# Designing a minibinder against a bacterial pyridoxamine 5'-phosphate oxidase domain

The surface this binder covers is formed mainly by a helix near the target's C-terminus and two loops, with hydrophobic side chains lying among charged ones. The target is a bacterial protein annotated with a putative pyridoxamine 5'-phosphate oxidase domain, and the 73-residue minibinder meets it chiefly through its first two helices. Every structure and binding effect described here is computed, not measured.

Target sequence: MSRLVGKELSEELFGRLSGEDIAAQMGKAIVIVTVDEDGSARPAMLSYHEVVAKDRSRIDLAIGKTSATARNLRRTGKITLLITDSGVNFYLKGRALELRESMEGVPFMSLFRVESEQVLEDQEPDAVITSGVTFSRPKKEVSQIVEKIFEGVRKEKLE

Starting design: GDEDEDEDEDAKFDKILKESSDFIEEYLKEKGVPDDLEFPLLMGFFSEVFTDVNNPNVLKDLRKYLEKEVKKQ

Co-folded model of the target and the binder:
Amino acid sequence: MSRLVGKELSEELFGRLSGEDIAAQMGKAIVIVTVDEDGSARPAMLSYHEVVAKDRSRIDLAIGKTSATARNLRRTGKITLLITDSGVNFYLKGRALELRESMEGVPFMSLFRVESEQVLEDQEPDAVITSGVTFSRPKKEVSQIVEKIFEGVRKEKLE
Amino acid sequence: GDEDEDEDEDAKFDKILKESSDFIEEYLKEKGVPDDLEFPLLMGFFSEVFTDVNNPNVLKDLRKYLEKEVKKQ
């Protein structure tokens, strides 16, 4: 059963998404959901390298520039993030605006800023979540690309 | 020095990454294939085919990879 946390990220959720200890989040996926033209939900998986909270209200995302997910965000601005891990399950709904169509250094990625509008926690006391979606360590070259994306997301400033 | 050699390899990688991205974008556009595959194809190429920054045939290998993967679509 989900419970309203608030409009803003909790201190815990912000710390998890802040990028301050990115190595601790290696191999963990974040699921995002956008809305297709036909009204269907479109899920996509990101890593913590592509999702960086700037403060308790704003999260920057790197999304493939030509992806259907990016097109959905440009059209609707609607997004839900699912942050699931051992003992953790948050659903963050927000509105996205594109800050950069092509990111410096990684021009195949677009940068979006999400304004948080609603944070829910969804847990059952008697059925503790043991893990979220995880993935194996990428090959060196893929990891290099991911690190370049992360640097680009982190360096974008608040105004 | 070794530091110069490392910078050279980083610059080579950056160049290859940009060229590969541009090549995929152009390839998908030319073939009339949905361009939402650009990032998956880029990551797939670097994961499955790419060997090192000194490969003189990177774009040739990328074209072969794309021909195979796009046919599956």

Each variant is compared with the working design, the best so far, and its substitutions are carried forward only if it ranks higher. Substituted residues belong to the binder, and the partners they touch belong to the target. Of the residues named, those numbered above 60 are always the target's.

## D14W, D35Y and S47G

Asp14 in helix 1 forms a salt bridge with Lys148. In helix 2, Asp35 pairs with Arg71 and holds Thr66, while Ser47 grazes Lys139 and Val142. What happens when both acids become aromatic and the serine becomes glycine?

The variant ranks lower. Trp14 lies against Ile145 and Lys148, and Tyr35 keeps Thr66, but both salt bridges vanish. The added bulk probably cannot repay them, and glycine may weaken the helix.

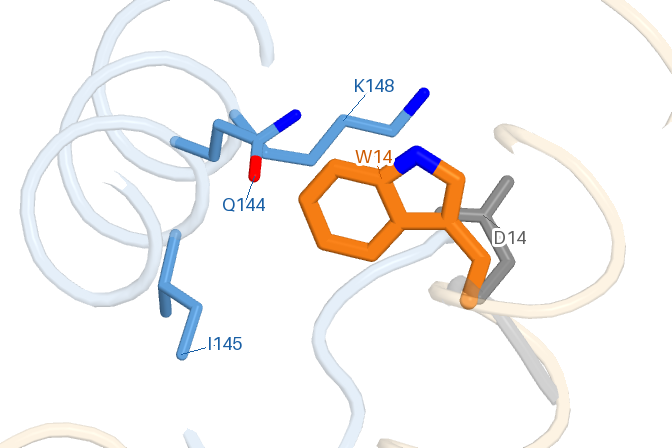
D14W beside the target's Gln144, Ile145 and Lys148, with the old side chain gray, the new one orange and target residues blue. These views use one predicted model apiece and draw its polar contacts as dashes; a bond that most other predictions lack is treated as absent in the text.

## D36E, L42V and S47A

Asp36 only brushes Arg71 and its neighbors, Leu42 rests on Phe108, and Ser47 skirts Lys139. Do three conservative substitutions matter?

Predicted affinity is about the same. The longer Glu36 forms a salt bridge with Arg71, Val42 retains Phe108, and Ala47 makes a backbone hydrogen bond to Lys139. The changes seem tolerated, but new contacts do not guarantee a gain.

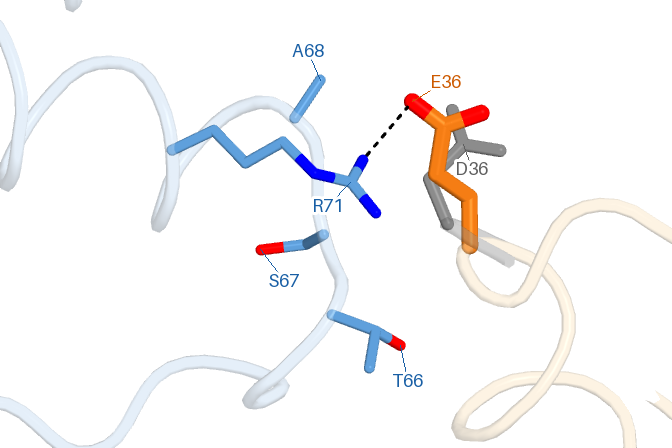
D36E near the target's Thr66, Ala68 and Arg71.

## D10H, L17R and L42M

Asp10 hardly reaches Gln144, Leu17 sits between Phe108 and Ile145, and Leu42 meets Phe108. How do histidine, arginine and methionine fare?

The result is a large predicted loss. Met42 keeps its partner, but Arg17 trades its hydrophobic contacts for a hydrogen bond to the Gly105 backbone and comes close to Lys148, which loses its bridge to Asp14. A positive charge in this nonpolar spot is the likeliest cause.

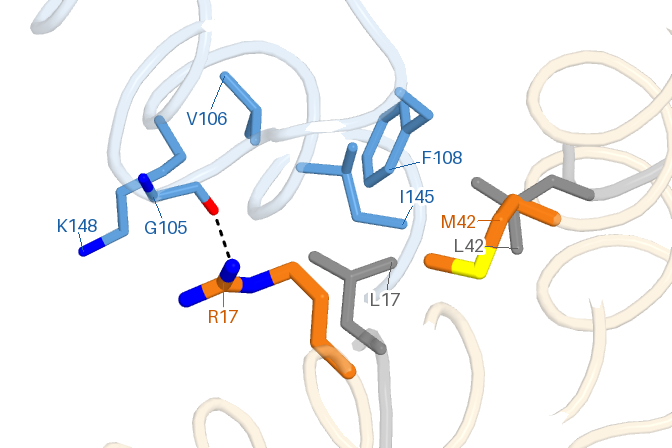
L17R and L42M with the target's Gly105, Phe108, Ile145 and Lys148.

## S21W, E38T and S47F

Ser21 lies at the edge of Phe108, Glu38 near Thr66, and Ser47 near Lys139 and Val142, all in faint contact. Is there room for two large rings and a threonine?

By the model, this variant is far less likely to bind. It has no reliable placement on the target, so its contacts cannot be read. The rings may crowd spaces that suit small residues.

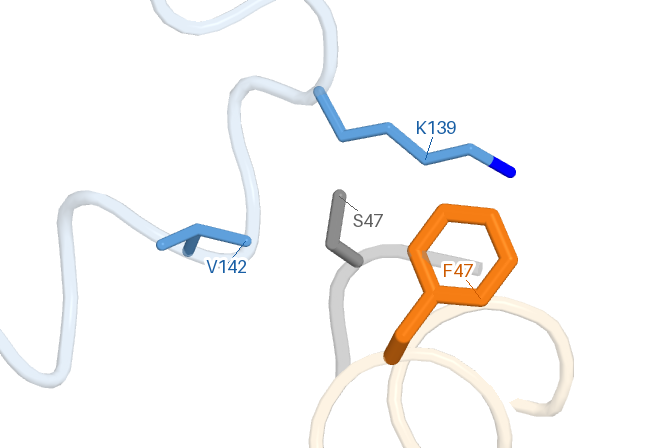
S47F beside the target's Lys139 and Val142.

## S21R, D35Q and F50A

Ser21 skims Phe108, Asp35 engages Thr66 and Arg71, and Phe50, in the loop after helix 2, touches Glu141 and hydrogen-bonds to Lys139 through the backbone. What follows from enlarging the first, neutralizing the second and trimming the third?

The variant ranks far lower, and its position is uncertain. Glutamine cannot form the salt bridge and arginine may crowd position 21, but neither effect is isolated.

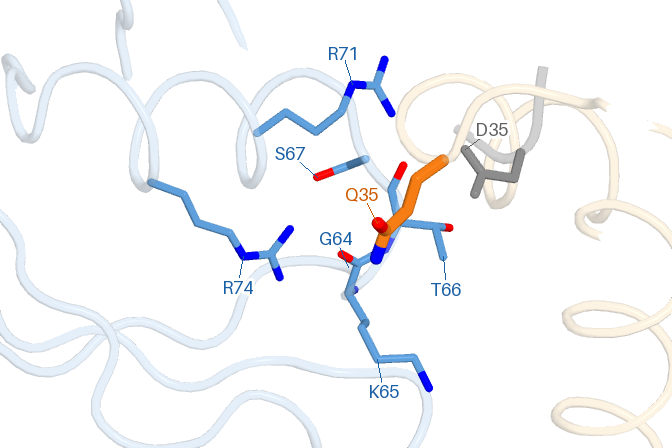
D35Q near the target's Thr66 and Arg71, with the variant laid onto the earlier design's pose.

## F13H, D35V and F39M

Phe13 spans Glu141, Gln144, Ile145 and Lys148 on the target's helix. Phe39 covers Phe108 and Met109, and Asp35 pairs with Arg71. Can histidine, valine and methionine stand in?

Predicted affinity is much lower, with no dependable binding geometry. Disturbing Phe13's broad contact while removing the acid at the other end of the interface plausibly loosens the whole site.

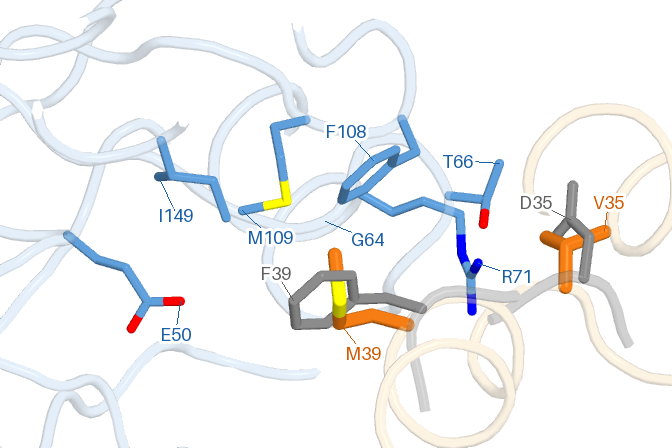
F39M and D35V with the target's Thr66, Arg71, Phe108 and Met109.

## F13S, D35A and F39H

The same three residues hold the target's helix, Arg71 and the Phe108 region. What if they become serine, alanine and histidine?

Again the predicted loss is large, and the model cannot settle on a complex. Serine offers almost none of Phe13's surface and alanine has no charge, though the three substitutions cannot be judged separately.

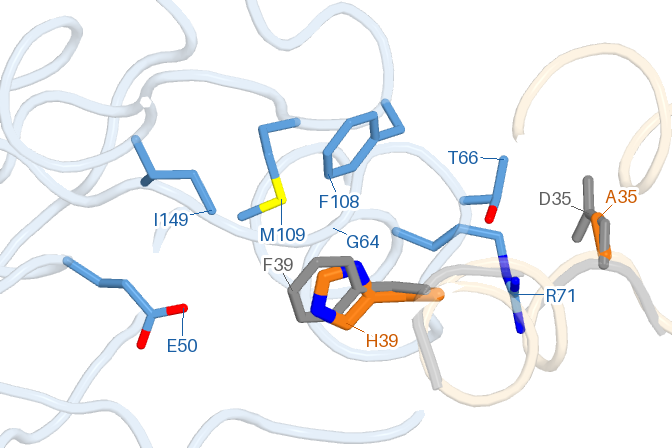
F39H and D35A with the target's Thr66, Arg71, Phe108 and Met109.

## E25R, M43F and S47D

Glu25 lies loosely by Lys65, Met43 contacts Ile145, and Ser47 grazes Val142. What do a charge reversal, a ring and a new acid bring?

The variant ranks lower. Phe43 reaches both Val142 and Ile145, but Arg25 faces the like-charged Lys65 and Asp47 presses against nonpolar Val142. These mismatches may outweigh any extra packing.

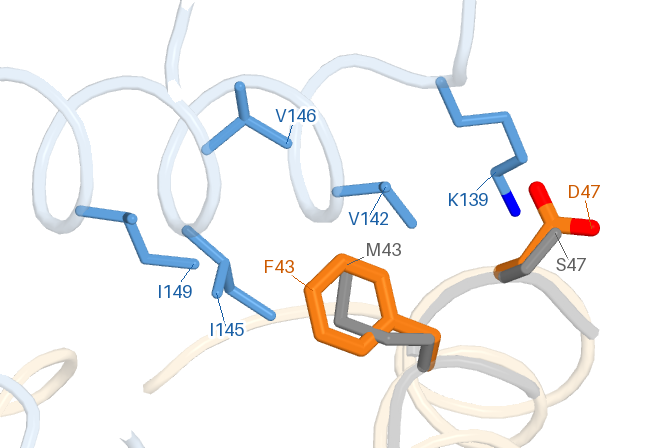
M43F and S47D with the target's Lys139, Val142 and Ile145.

## E25S, L42E and F46Y

Glu25 is near Lys65, Leu42 rests on Phe108, and Phe46 touches Glu141 and Ile145. How does a more polar version of each perform?

Predicted affinity falls sharply. Ser25 makes no lasting contact, Tyr46 keeps only Ile145, and the binder's Leu17 slips off Phe108. Glu42 still meets that ring, and burying its charge there is probably costly.

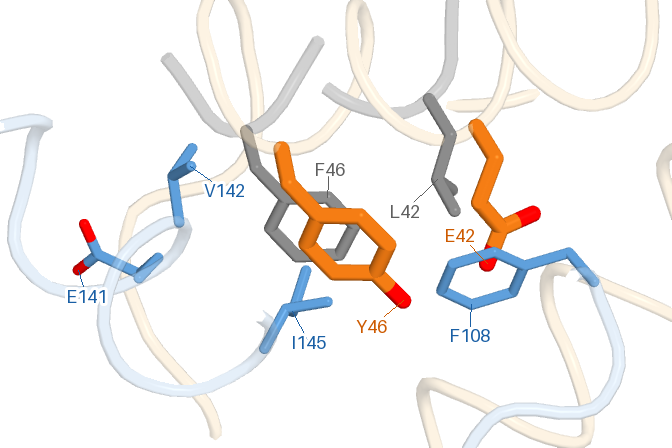
F46Y and L42E with the target's Phe108, Glu141 and Ile145.

## F39H, L42I and F50H

Phe39 and Leu42 share Phe108, with Phe39 also on Met109, while Phe50 meets Lys139 and Glu141. What comes of two histidines and a branched isomer of leucine?

The variant ranks much lower. His39 and Ile42 keep the old partners, His39 adds Gly64, and His50 largely lets go. These modest contact changes do not explain so large a drop.

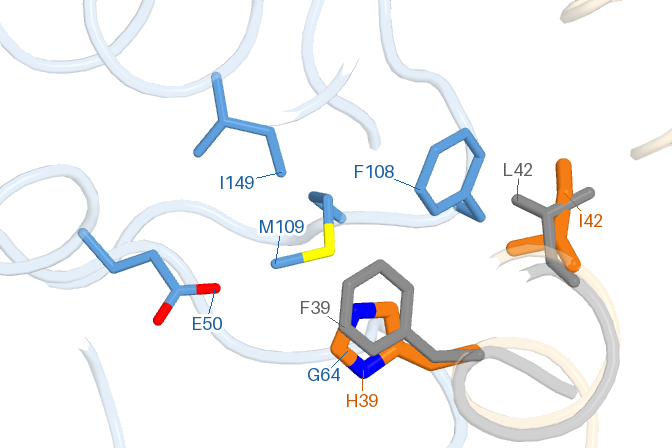
F39H and L42I with the target's Gly64, Phe108 and Met109.

## K18V, F39Y and L42V

Lys18 in helix 1 has no steady partner, while Phe39 and Leu42 lie on Phe108. What is the effect of two valines and a tyrosine?

This is a predicted gain, and the variant becomes the working design. Val18 settles on Gly105 and Pro107, while Tyr39 and Val42 preserve the old contacts. Elsewhere, the binder's Asp10 pairs with Lys148, Glu25 pairs with Lys65, and Glu38 reaches Phe108. Valine's nonpolar fit against the loop is a plausible contributor, though it is not tested alone.

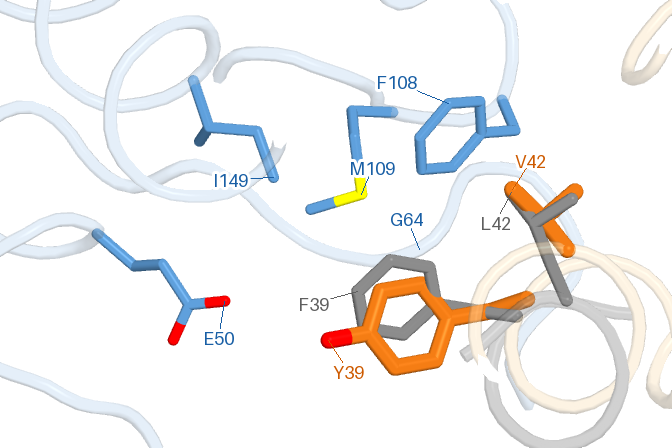
F39Y and L42V with the target's Phe108 and Met109.

## F46L, F50Y and T51H

In the working design, Phe46 contacts Ile145, Phe50 contacts Glu141, and Thr51 just reaches Glu141. How does this end of the interface take leucine, tyrosine and histidine?

The model finds the variant much less likely to bind and cannot place it with confidence. Losing Phe46's ring against Ile145 may matter, although the loop substitutions could share responsibility.

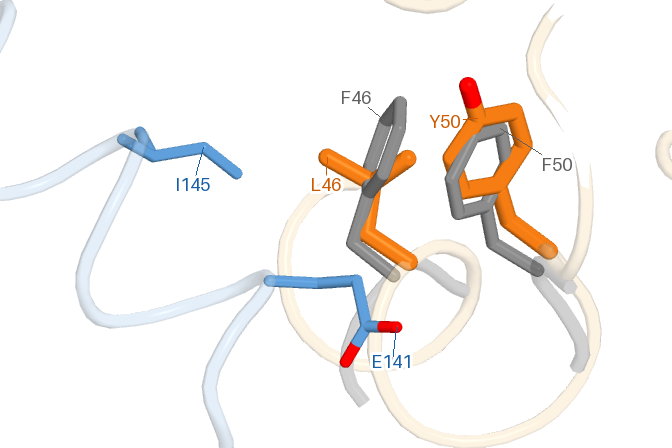
F46L and F50Y beside the target's Glu141 and Ile145.

## D10P, F13K and D36E

Asp10 now pairs with Lys148, Phe13 covers Gln144, Ile145 and Lys148, and Asp36 brushes Arg71. What do proline, lysine and glutamate do here?

Predicted affinity is lower. Glu36 bridges to Arg71, but Pro10 loses contact and Lys13 makes only a hydrogen bond to Gln144. Since D36E was tolerated earlier, the helix 1 substitutions are the likelier cause.

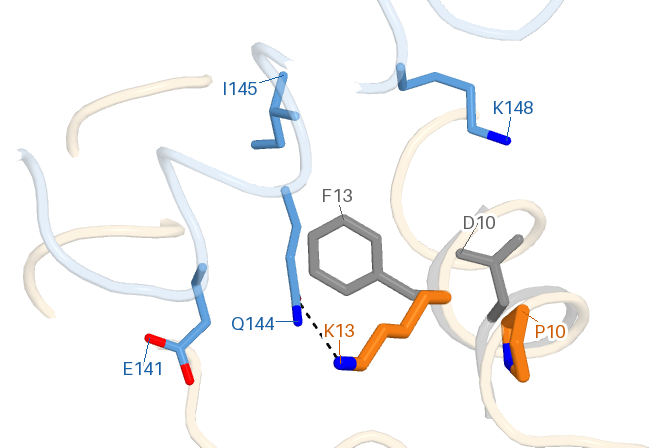
F13K and D10P with the target's Gln144, Ile145 and Lys148.

## E38L, V58I and K60D

Glu38 leans on Phe108, whereas Val58 and Lys60 in helix 3 have no stable target contact. What happens with leucine, isoleucine and aspartate?

The variant ranks higher and becomes the working design. Leu38 touches both Phe108 and Lys65, the binder's Ser21 closes on Phe108, and Asp36 pairs with Arg71. Leucine probably suits the ring better than an acid does. Ile58 and Asp60 stay off the target, though they could act indirectly.

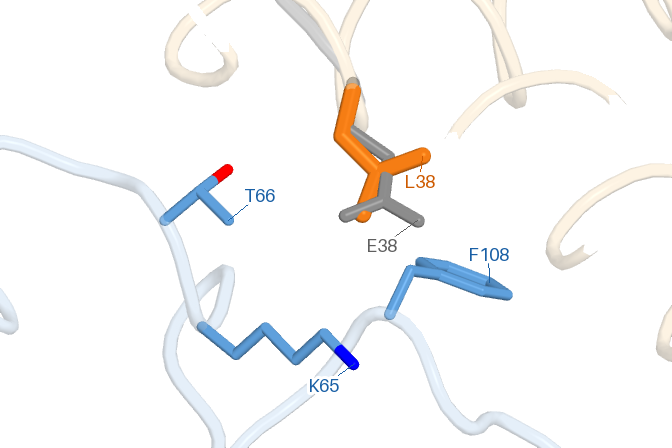
E38L with the target's Lys65, Thr66 and Phe108.

## L17I, Y39H and S47T

Leu17 joins Phe108 and Ile145, Tyr39 covers Phe108 and Met109, and Ser47 skirts Lys139 and Val142. How much do these related side chains change things?

The ranking is essentially unchanged. Ile17 leaves Phe108 but touches Ile145 and Lys148, while the binder's Met43 picks up Phe108. His39 keeps its partners and adds Gly64, and Thr47 stays peripheral. Histidine thus seems acceptable at 39, so it may not account for the earlier losses.

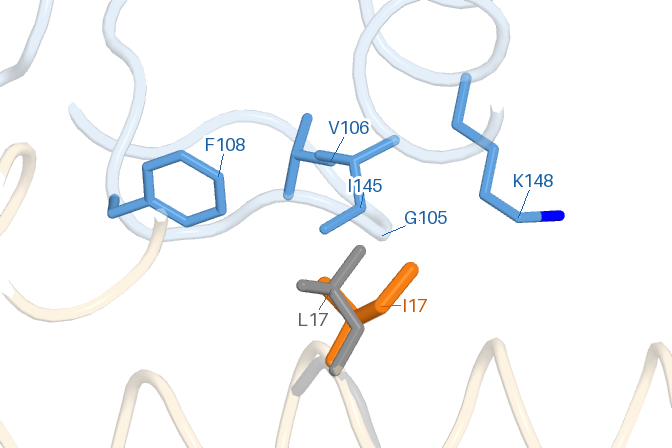
L17I with the target's Phe108, Ile145 and Lys148.

## D35E, D36S and L38I

Asp35 holds Thr66, Asp36 pairs with Arg71, and Leu38 spans Lys65 and Phe108. What results from glutamate, serine and isoleucine?

The outcome is a predicted loss. Glu35 keeps the Thr66 contacts, but Ser36 gives up the salt bridge and Ile38 only grazes Thr66 and Phe108. Both the missing charge and isoleucine's different branching probably count.

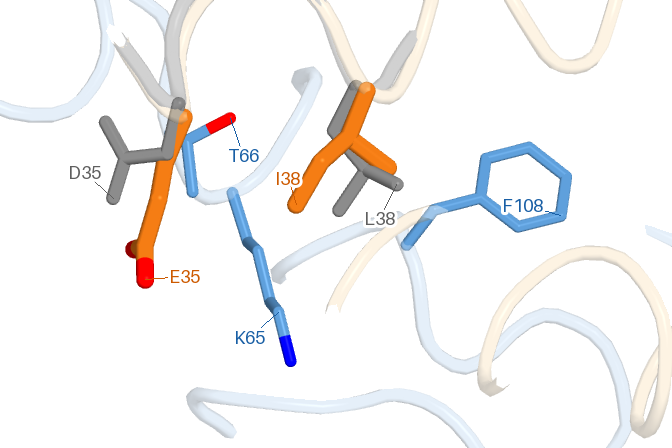
L38I and D35E with the target's Lys65, Thr66 and Phe108.

## L17N, L38Q and Y39R

Leu17, Leu38 and Tyr39 surround Phe108, also touching Ile145, Lys65 and Met109 respectively. Can polar side chains do their work?

The variant is far less likely to bind, by the model. Asn17 swaps its packing for a hydrogen bond to the Gly105 backbone, Gln38 keeps only Phe108, and Arg39 adds a salt bridge to the target's Glu50. The new polar bonds apparently cannot replace hydrophobic burial.

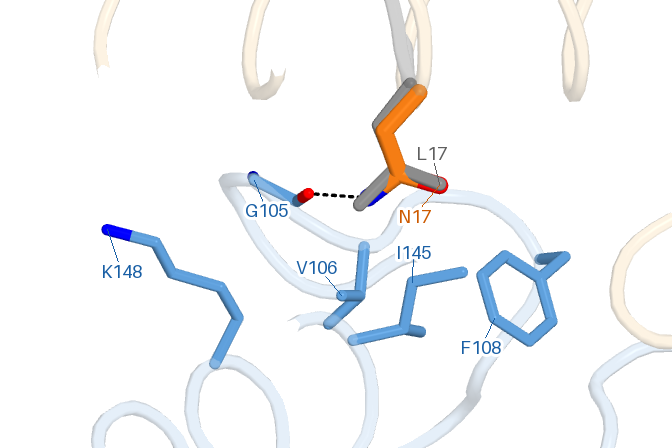
L17N with the target's Gly105, Phe108 and Ile145.

## E25D, L38K and F50Y

Glu25 forms a salt bridge with Lys65, Leu38 touches Lys65 and Phe108, and Phe50 rests on Glu141. What of a shorter acid, a lysine and an added hydroxyl?

Predicted affinity drops a long way. Asp25 no longer reaches Lys65, and Lys38 keeps only Phe108. Tyr50 retains Glu141 and gains a backbone hydrogen bond to Lys139, so the trouble more likely lies around Lys65.

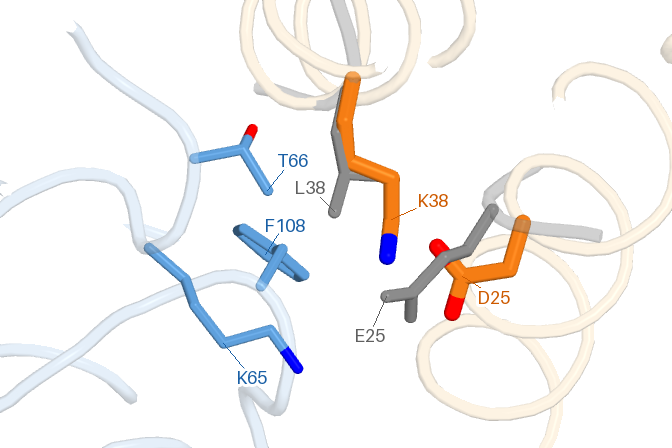
L38K and E25D with the target's Lys65 and Phe108.

## D10E, D36E and F50P

Asp10 and Asp36 pair with Lys148 and Arg71, and Phe50 touches Glu141. What if both acids lengthen and the ring gives way to proline?

The variant ranks about level with the working design. Both salt bridges survive, although Glu10 nears the like-charged Glu151. Pro50 loses contact while the binder's Phe46 picks up Glu141, suggesting that Phe50 is dispensable in this setting.

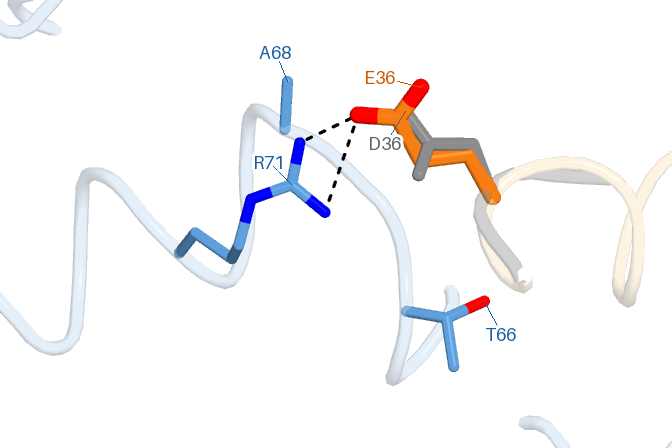
D36E with the target's Thr66, Ala68 and Arg71.

## The final design

The best design carries K18V, F39Y and L42V together with E38L, V58I and K60D. It ranks far higher than the start, and its predicted interface is confident.

Final sequence: GDEDEDEDEDAKFDKILVESSDFIEEYLKEKGVPDDLLYPLVMGFFSEVFTDVNNPNILDDLRKYLEKEVKKQ

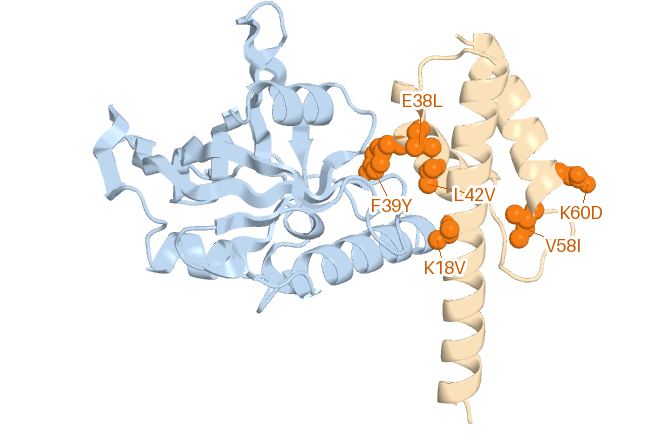
The final complex, with the target pale blue, the binder pale orange and side chains that differ from the start as orange spheres.

## What this target wants from a binder

The predictions favor a hydrophobic center over the target's Phe108 and Ile145. On the binder, that means phenylalanine at 13 and 46, leucine or isoleucine at 17, leucine at 38, tyrosine or a similar ring at 39, valine or leucine at 42, and methionine at 43. Valine at 18 extends the cover to Pro107.

Around the rim, they favor acids facing the target's basic residues: positions 10 and 14 for Lys148, a glutamate at 25 for Lys65, and 35 and 36 by Thr66 and Arg71.

Variants rank lower with charged or amide side chains at 17, 38 or 42, with positive charge beside the target's lysines, or with bulky residues at 21 and 47. Because substitutions always come in threes, these preferences are inferences from combinations.